# Side-chain changes in a minibinder against glutathione transferase

An arginine on a loop near the C terminus of the target, glutathione transferase, lay among aspartate and tyrosine side chains of a 65-residue helical minibinder. It belonged to a site that mixed arginines with leucines, prolines and aromatic residues. All structures and binding outcomes described here were computed, and none came from experiment.

Target sequence: MLIVHHLQRSQSERIVWLCEELGIPYELRTYQRDAKTLLAPPELQQLHPTQAAPVIQDGTTTLAESGAIVEYILTKYGKGKLTVPPTADNYADYLYFLHFANGYFQPALVGYSTVLRSGISRDDPSARFARRNFEQALRVLDDRLAKHTWLAGEEFTAADVMNVFTLTTARLFFPYRLAGYEGILGYLQRVSQREAYQTAMAKGDPGLIPLIHGDNPRPIRL

Starting binder sequence: MKKFTKEERKDLMYDALNESEDEDADEMQMALYKVVMGMKLTDYQKKVYKRLKKEFEKWLEKKFG

The two are predicted to dock like this:
């Protein structure tokens, strides 16, 4: 039995959503953030040395790192769904966007948000560098989604599952605007219509209205 | 001259930021986040917040005046 340990309002929504898109059985265990620190509770932290979500358990296997978990589930349970075979014309695009989320987009967001949190001048070279990297990540996504229905092309894949958190729920903690990114905004409307996405968000994060619009999100007071 | 509660004014500040092209809009959004979360602003953030709160009052008058 696949056990998904989900920290509410975190990137572990990727795993809940993946399981719903695949239509596979899983046990969902949910955890709330500490109201003061916003960190995972000790019960989740003790599951893995990284002390972070997501974590899965599958028999004797305990696995962390959202990208690794996605690949594990796709390979072991996915039956070829939500992947692109190596022989397909869009295989390289699929790989790029599958890894873009954790490899470029989320680090760029965290880096820029950290600079903003530090409160240094926007003219400081570090602030300009972080802003440029983050805006470039948004432009890569926006340009792609102006031309294609999904990140890997015309079919929904795990590349989409990886990137949507950073465009949506992550903005509760790392606020930024999507106004003007019409390719991204259209994409988020398409994502919001997927029954599996709706089910995953309702199961994993009851009471959260998904942040699929361009407006500045109001921070959740925990 | 319409009057707004403190909470209504906070919501309207988020709306004003959605329309803003100010070079410090991202920093203002971080300052608002800190205020809502009960966090301290840096000196630079205080400067940005003070300036853009004045711009917000102009926006408010234009929008609802």
């Amino acid at each position: 039995m696949l056990i998904v340990h989900h920290l509410q309002r975190s990137q572990s929504e990727r795993i809940v959503w993946l399981c719903e898109e695949l239509g596979i059985p899983y046990e969902l265990r949910t955890y709330q953030r500490d109201a003061k620190t916003l960190l995972a509770p000790p019960e989740l932290q003790q599951l893995h040395p990284t002390q972070a979500a997501p974590v899965i358990q599958d028999g004797t296997t305990t696995l962390a790192e959202s990208g690794a978990i996605v690949e594990y589930i796709l390979t072991k349970y996915g039956k070829g769904k939500l992947t692109v075979p190596p022989t397909a014309d869009n295989y390289a695009d699929y790989l790029y966007f599958l890894h873009f989320a954790n490899g470029y987009f989320q680090p760029a967001l965290v880096g820029y948000s950290t600079v903003l949190r530090s409160g240094i001048s926007r003219d400081d070279p570090s602030a300009r560098f972080a802003r440029r990297n983050f805006e470039q990540a948004l432009r890569v996504l926006d340009d792609r989604l102006a031309k294609h229905t999904w990140l890997a092309g015309e079919e929904f894949t795990a590349a989409d599952v990886m990137n949507v958190f950073t465009l949506t729920t992550a903005r509760l903690f790392f606020p930024y605007r999507l106004a003007g990114y019409e390719g991204i905004l259209g994409y988020l409307q398409r994502v919001s219509q997927r029954e599996a996405y709706q089910t995953a968000m309702a199961k994993g994060d009851p009471g959260l209205i998904p942040l699929i619009h361009g407006d500045n999100p109001r921070p959740i007071r925990l | 001259m319409k009057k707004f509660t403190k909470e209504e004014r906070k919501d309207l500040m988020y709306d004003a930021l959605n329309e803003s092209e100010d070079e410090d809009a991202d920093e203002m959004q971080m300052a608002l986040y800190k205020v809502v979360m009960g966090m301290k602003l840096t000196d630079y953030q205080k400067k940005v917040y003070k300036r853009l709160k004045k711009e917000f009052e102009k926006w408010l008058e234009k929008k609802f005046g």

That arginine, Arg218, faced the binder's first helix. The binder's following loop reached target Arg122 and Arg177, its second helix ran past Leu116, Pro175 and Pro219, and its third met the target loop around Gly119. Each mutant was made from the running best, initially the starting design, and compared with it.

## D11N

The D11N mutant ranked about level with the start and was not kept. In the first helix, binder Asp11 had rested against target Arg218 and formed a salt bridge with it, whereas asparagine made a hydrogen bond. A neutral polar contact apparently served as well as the charged one.

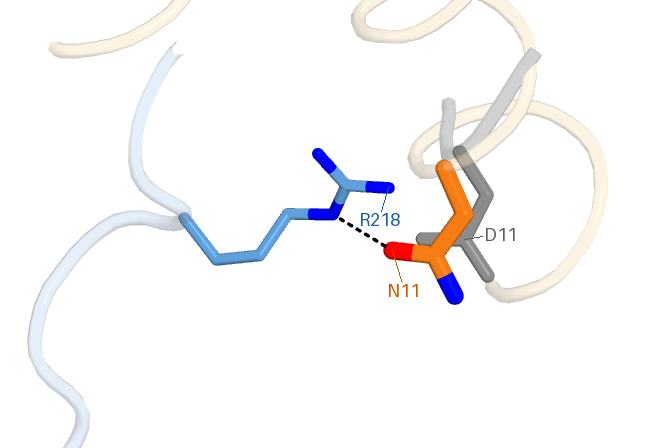
D11N beside target Arg218, with the old side chain in gray, the new one in orange and the target in blue. Here and below, any dashes link polar atoms that lie close in one sampled model; a bond that most other predictions lack is treated as absent in the text.

## N18I

N18I left predicted binding essentially unchanged and was set aside. Isoleucine preserved this first-helix position's contact with target Asp215 but lost the hydrogen bond to the backbone of target Asn216, suggesting that the bond was dispensable here.

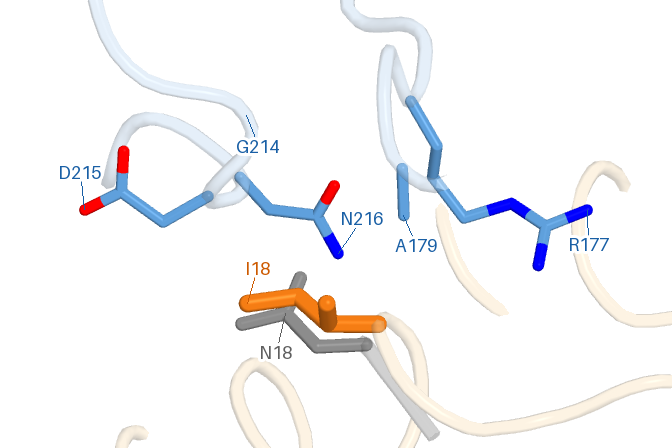
N18I with target Arg177, Asp215 and Asn216.

## E23Y, Y33F, M37I and T42E

Together, E23Y, Y33F, M37I and T42E made no appreciable difference in silico, and none was carried forward. In the binder's loop, Tyr23 gave up the salt bridge to target Arg122, while binder Glu27 gained contact with that arginine. In the second helix, Phe33 added target Phe173 and Pro175 to its contact with Pro219, and position 37 remained at the fringe of the interface. Binder Glu42 lay against target Gly119, as threonine had. Gains and losses may have cancelled, but their separate effects were unknown.

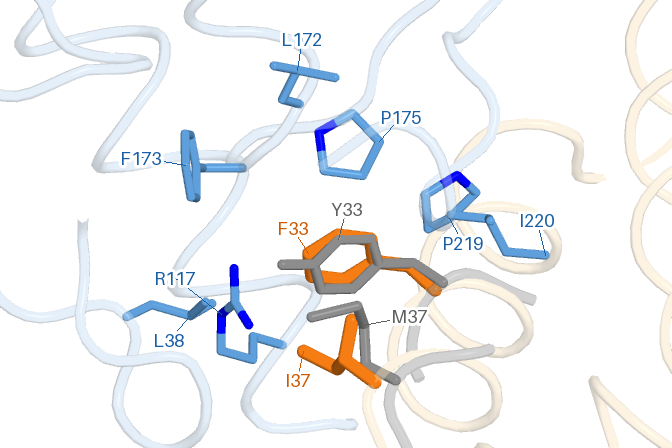
Y33F and M37I with target Arg117, Phe173, Pro175, Pro219 and Ile220.

## Y33V

With Y33V, the modelled interaction held steady, so tyrosine stayed. The smaller valine still reached target Pro219, and binder Gln29 moved its hydrogen bond from target Asn216 to the backbone of Pro217. In this background, a compact nonpolar side chain seemed sufficient.

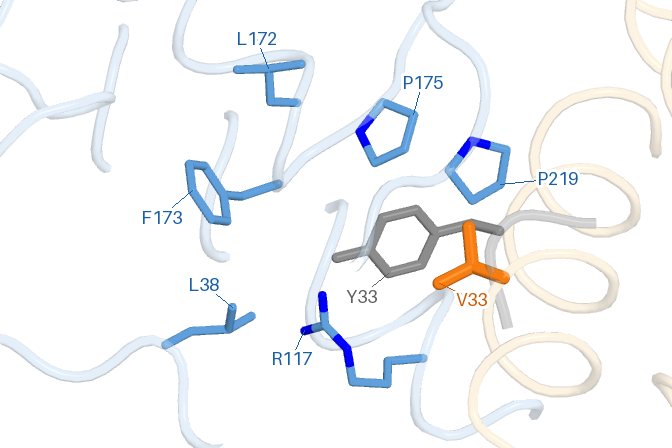
Y33V with target Phe173, Pro175 and Pro219.

## A25E

A25E was predicted to strengthen binding, and this mutant became the running best. Binder Ala25, at the start of the second helix, had only grazed target Arg177. Glutamate lay against that arginine, formed a salt bridge with it and hydrogen-bonded to target Asn216. Its length and negative charge probably suited an arginine that alanine could hardly reach. Other contacts also shifted: binder Asp26 gained a salt bridge to target Arg131, while binder Gln29 lost its hydrogen bond to Asn216.

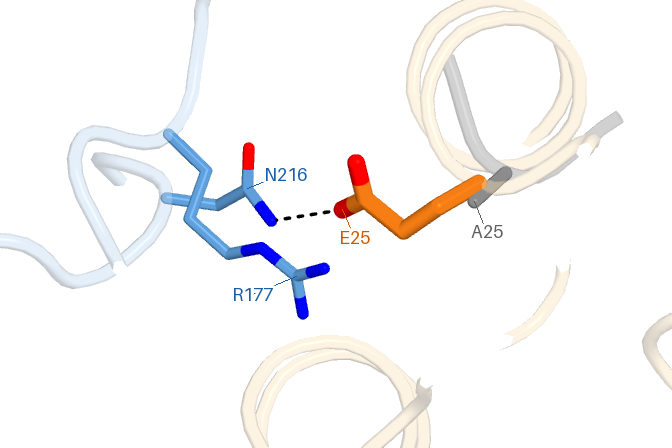
A25E with target Arg177 and Asn216.

## K53E

The charge reversal K53E had no clear effect on the ranking and was dropped. Neither lysine nor glutamate at this third-helix position made lasting contact with the target.

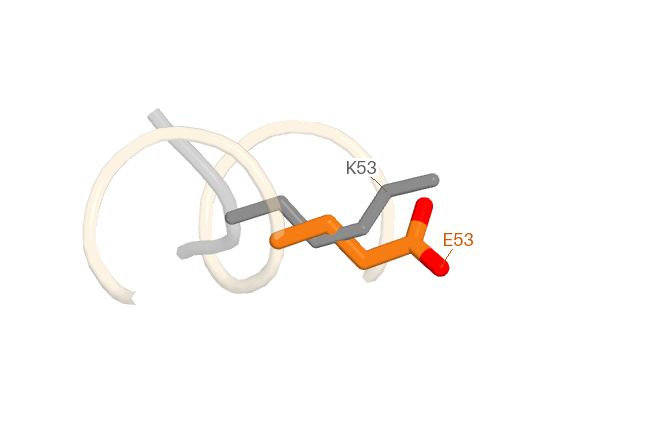
K53E, with no target residue near enough to be drawn.

## E27Y

E27Y performed on a par with the running best in silico and was not adopted. In the second helix, binder Glu27 had formed salt bridges with target Arg122 and Arg131. Tyrosine lost these but remained against target Leu116 and Arg122, where its ring may have compensated for the missing charge.

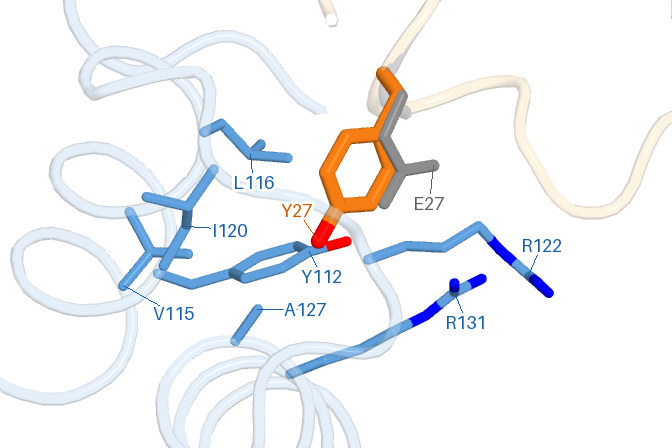
E27Y with target Leu116, Arg122 and Arg131.

## D24E

The D24E mutant ranked far worse and was discarded. Binder Asp24, in the loop before the second helix, had formed a salt bridge with target Arg122. The mutant could not be placed reliably on the target, so no new contacts could explain why one extra methylene group cost so much.

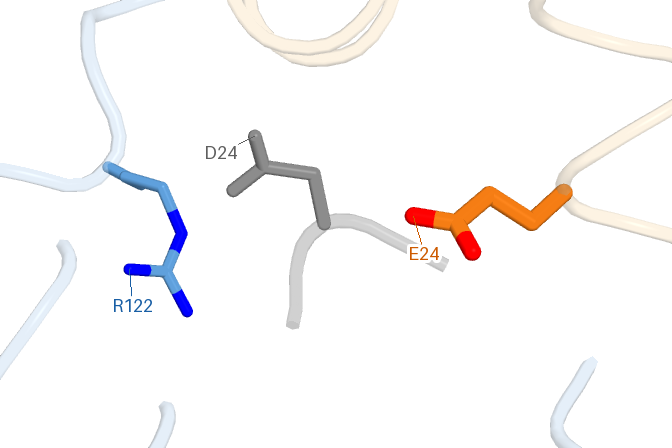
D24E near target Arg122, with the mutant laid onto the earlier design's pose.

## D11N, D24Y, V48L and E55Q

The combination of D11N, D24Y, V48L and E55Q outperformed the running best in silico, and all four mutations joined A25E. Binder Tyr24 replaced the salt bridge to target Arg122 with packing, plausibly because an aromatic ring can lie favorably against arginine. Binder Asn11 only brushed target Arg218, where aspartate had made a backbone hydrogen bond. Positions 48 and 55, in the third helix, had no persistent target contact before or after.

D11N alone had been neutral in an earlier background, but no single mutation could be credited with this gain. The result did show that position 24 could do without a negative charge.

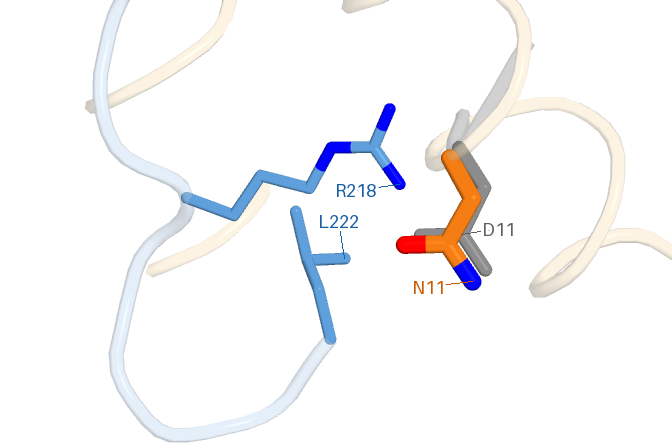
D11N with target Arg218 and Leu222.

## M30W

M30W was predicted to weaken binding, and methionine was retained. Binder Met30, in the second helix, had sat against target Leu116 and Arg117. Tryptophan kept both and added Ser113, Phe174 and Pro175, so lost contacts did not explain the decline. The rigid, bulky ring may have fitted less comfortably than flexible methionine.

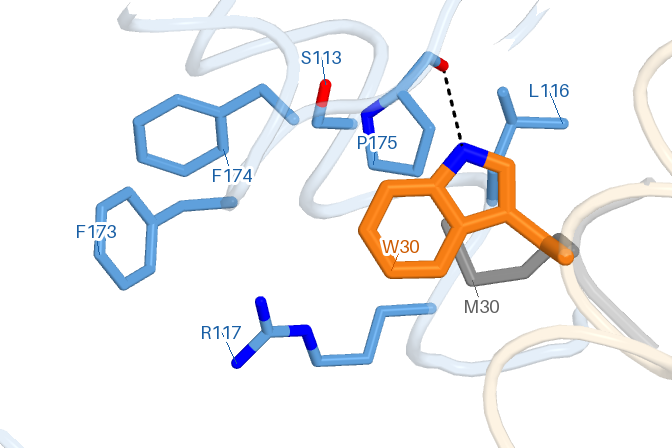
M30W with target Ser113, Leu116, Arg117, Phe174 and Pro175.

## E23L

The ranking scarcely moved with E23L, which was not kept. This binder loop position hydrogen-bonded to target Arg122 through its backbone, an interaction that leucine preserved. Added side-chain contact with the same arginine brought no evident benefit.

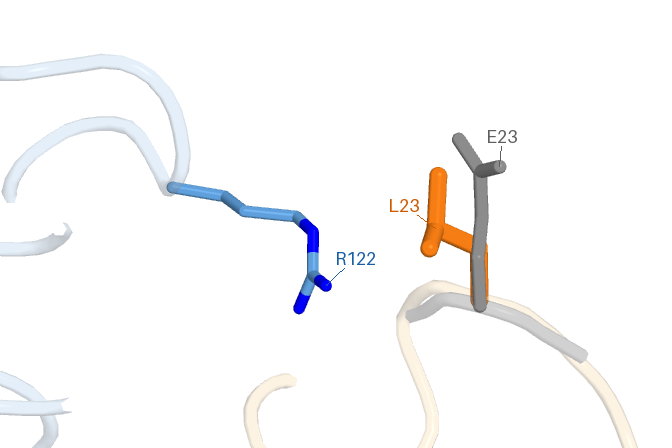
E23L beside target Arg122.

## E7L

The modelled interaction got stronger with E7L, which entered the running best. Binder Glu7, in the first helix, had lacked a stable partner on the target, whereas leucine settled against the terminal Leu222. Pairing these nonpolar side chains probably extended the hydrophobic edge of the interface. Binder Asn11 also gained a hydrogen bond to target Arg218, and binder Met30 and Lys34 gained packing against target Pro175 and Arg117, respectively.

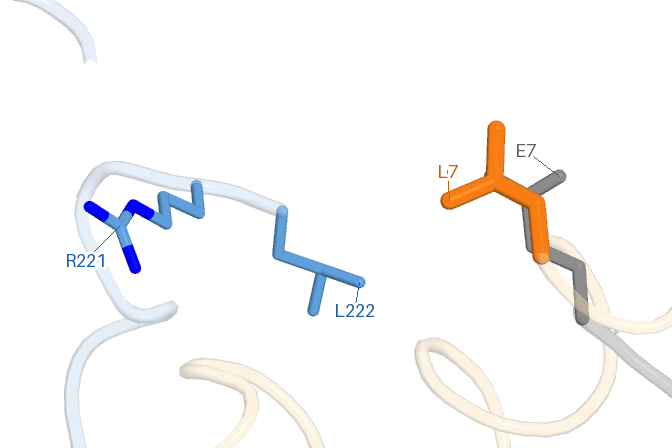
E7L with target Arg221 and Leu222.

## Y33L

Y33L underperformed in silico and was rejected. Leucine touched target Pro175 and Pro219, as tyrosine had, but other contacts fell away. Binder Asn11 left target Leu222, binder Asn18 lost a hydrogen bond to target Asn216, and binder Met30 left Pro175. Since valine had been tolerated earlier, smaller size alone was an unlikely cause; side-chain shape or the changed background may have mattered.

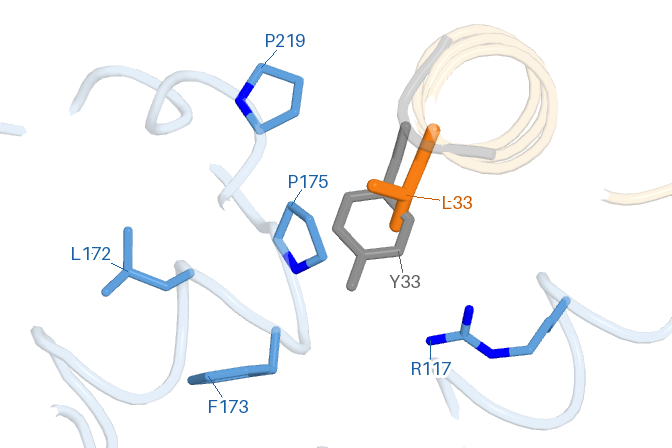
Y33L with target Phe173, Pro175 and Pro219.

## V36E

With V36E, the modelled interaction got weaker, and the running best stood. Binder Val36, in the second helix, had contacted target Pro219 and Leu222. Glutamate kept only Pro219, and binder Leu7, Asn11 and Tyr14 also lost Leu222. The carboxylate appeared to disrupt the largely nonpolar cluster around that leucine.

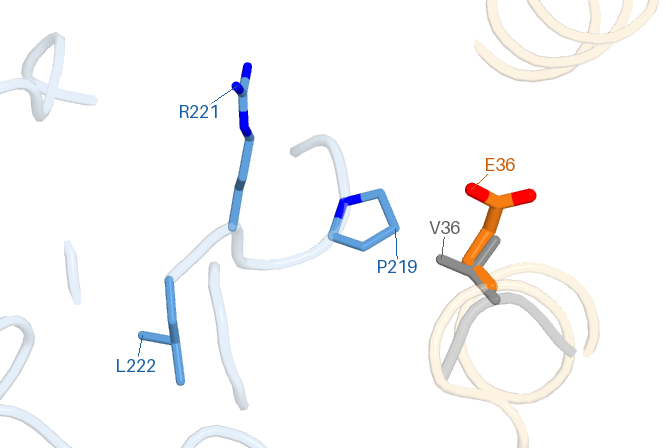
V36E with target Pro219, Arg221 and Leu222.

## Y33D

Y33D was predicted to weaken binding greatly and was not carried forward. Aspartate remained against target Pro219 but lost Pro175. Binder Asn18 and Glu25 lost hydrogen bonds to target Asn216, and binder Asn11 parted from target Leu222, although new hydrogen bonds formed to the target backbone at Pro217 and Gly119. Aspartate was the only charged residue tried here and fared worst, consistent with the cost of stripping water from a carboxylate beside proline rings.

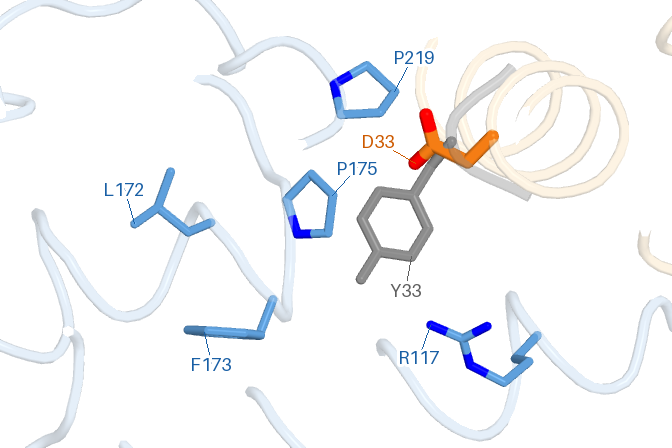
Y33D with target Phe173, Pro175 and Pro219.

## The final design and the preferences of the site

The best design overall carried E7L, D11N, D24Y, A25E, V48L and E55Q. It ranked far better than the start, and its interface was predicted with confidence.

Final binder sequence: MKKFTKLERKNLMYDALNESEDEYEDEMQMALYKVVMGMKLTDYQKKLYKRLKKQFEKWLEKKFG

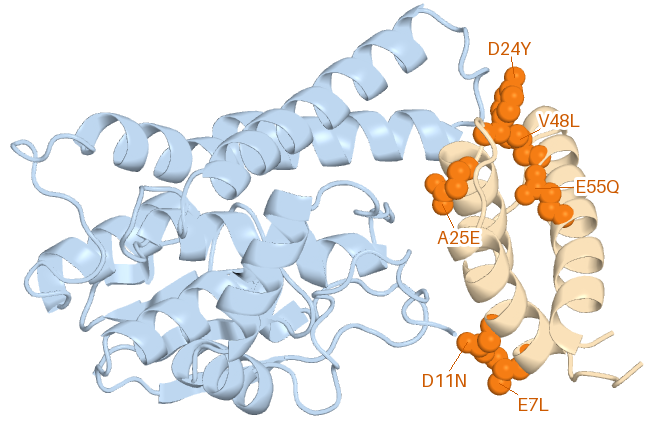
The final complex, with the target in pale blue, the binder in pale orange and the side chains that differ from the start as orange spheres.

The predictions favored a glutamate at binder position 25, reaching target Arg177 and Asn216, and nonpolar side chains around target Leu222, supplied by binder Leu7 and Val36. They preferred methionine to tryptophan at position 30, against target Leu116 and Arg117. Position 33, over target Pro175 and Pro219, was well served by tyrosine; valine, and phenylalanine within a combination, were tolerated in the starting background. Binder Tyr14, Asp15, Asp26, Gln29, Tyr44 and Gln45 also lined the interface but were never varied.

Not every target arginine appeared to need each of its acidic partners, since binder positions 11, 23 and 27 accepted neutral residues, and Tyr24 was part of a favorable combination. The changes that the predictions argued against were glutamate at 24, tryptophan at 30, leucine at 33, and negative charge at 33 or 36, where the binder faced the target's prolines and terminal leucine.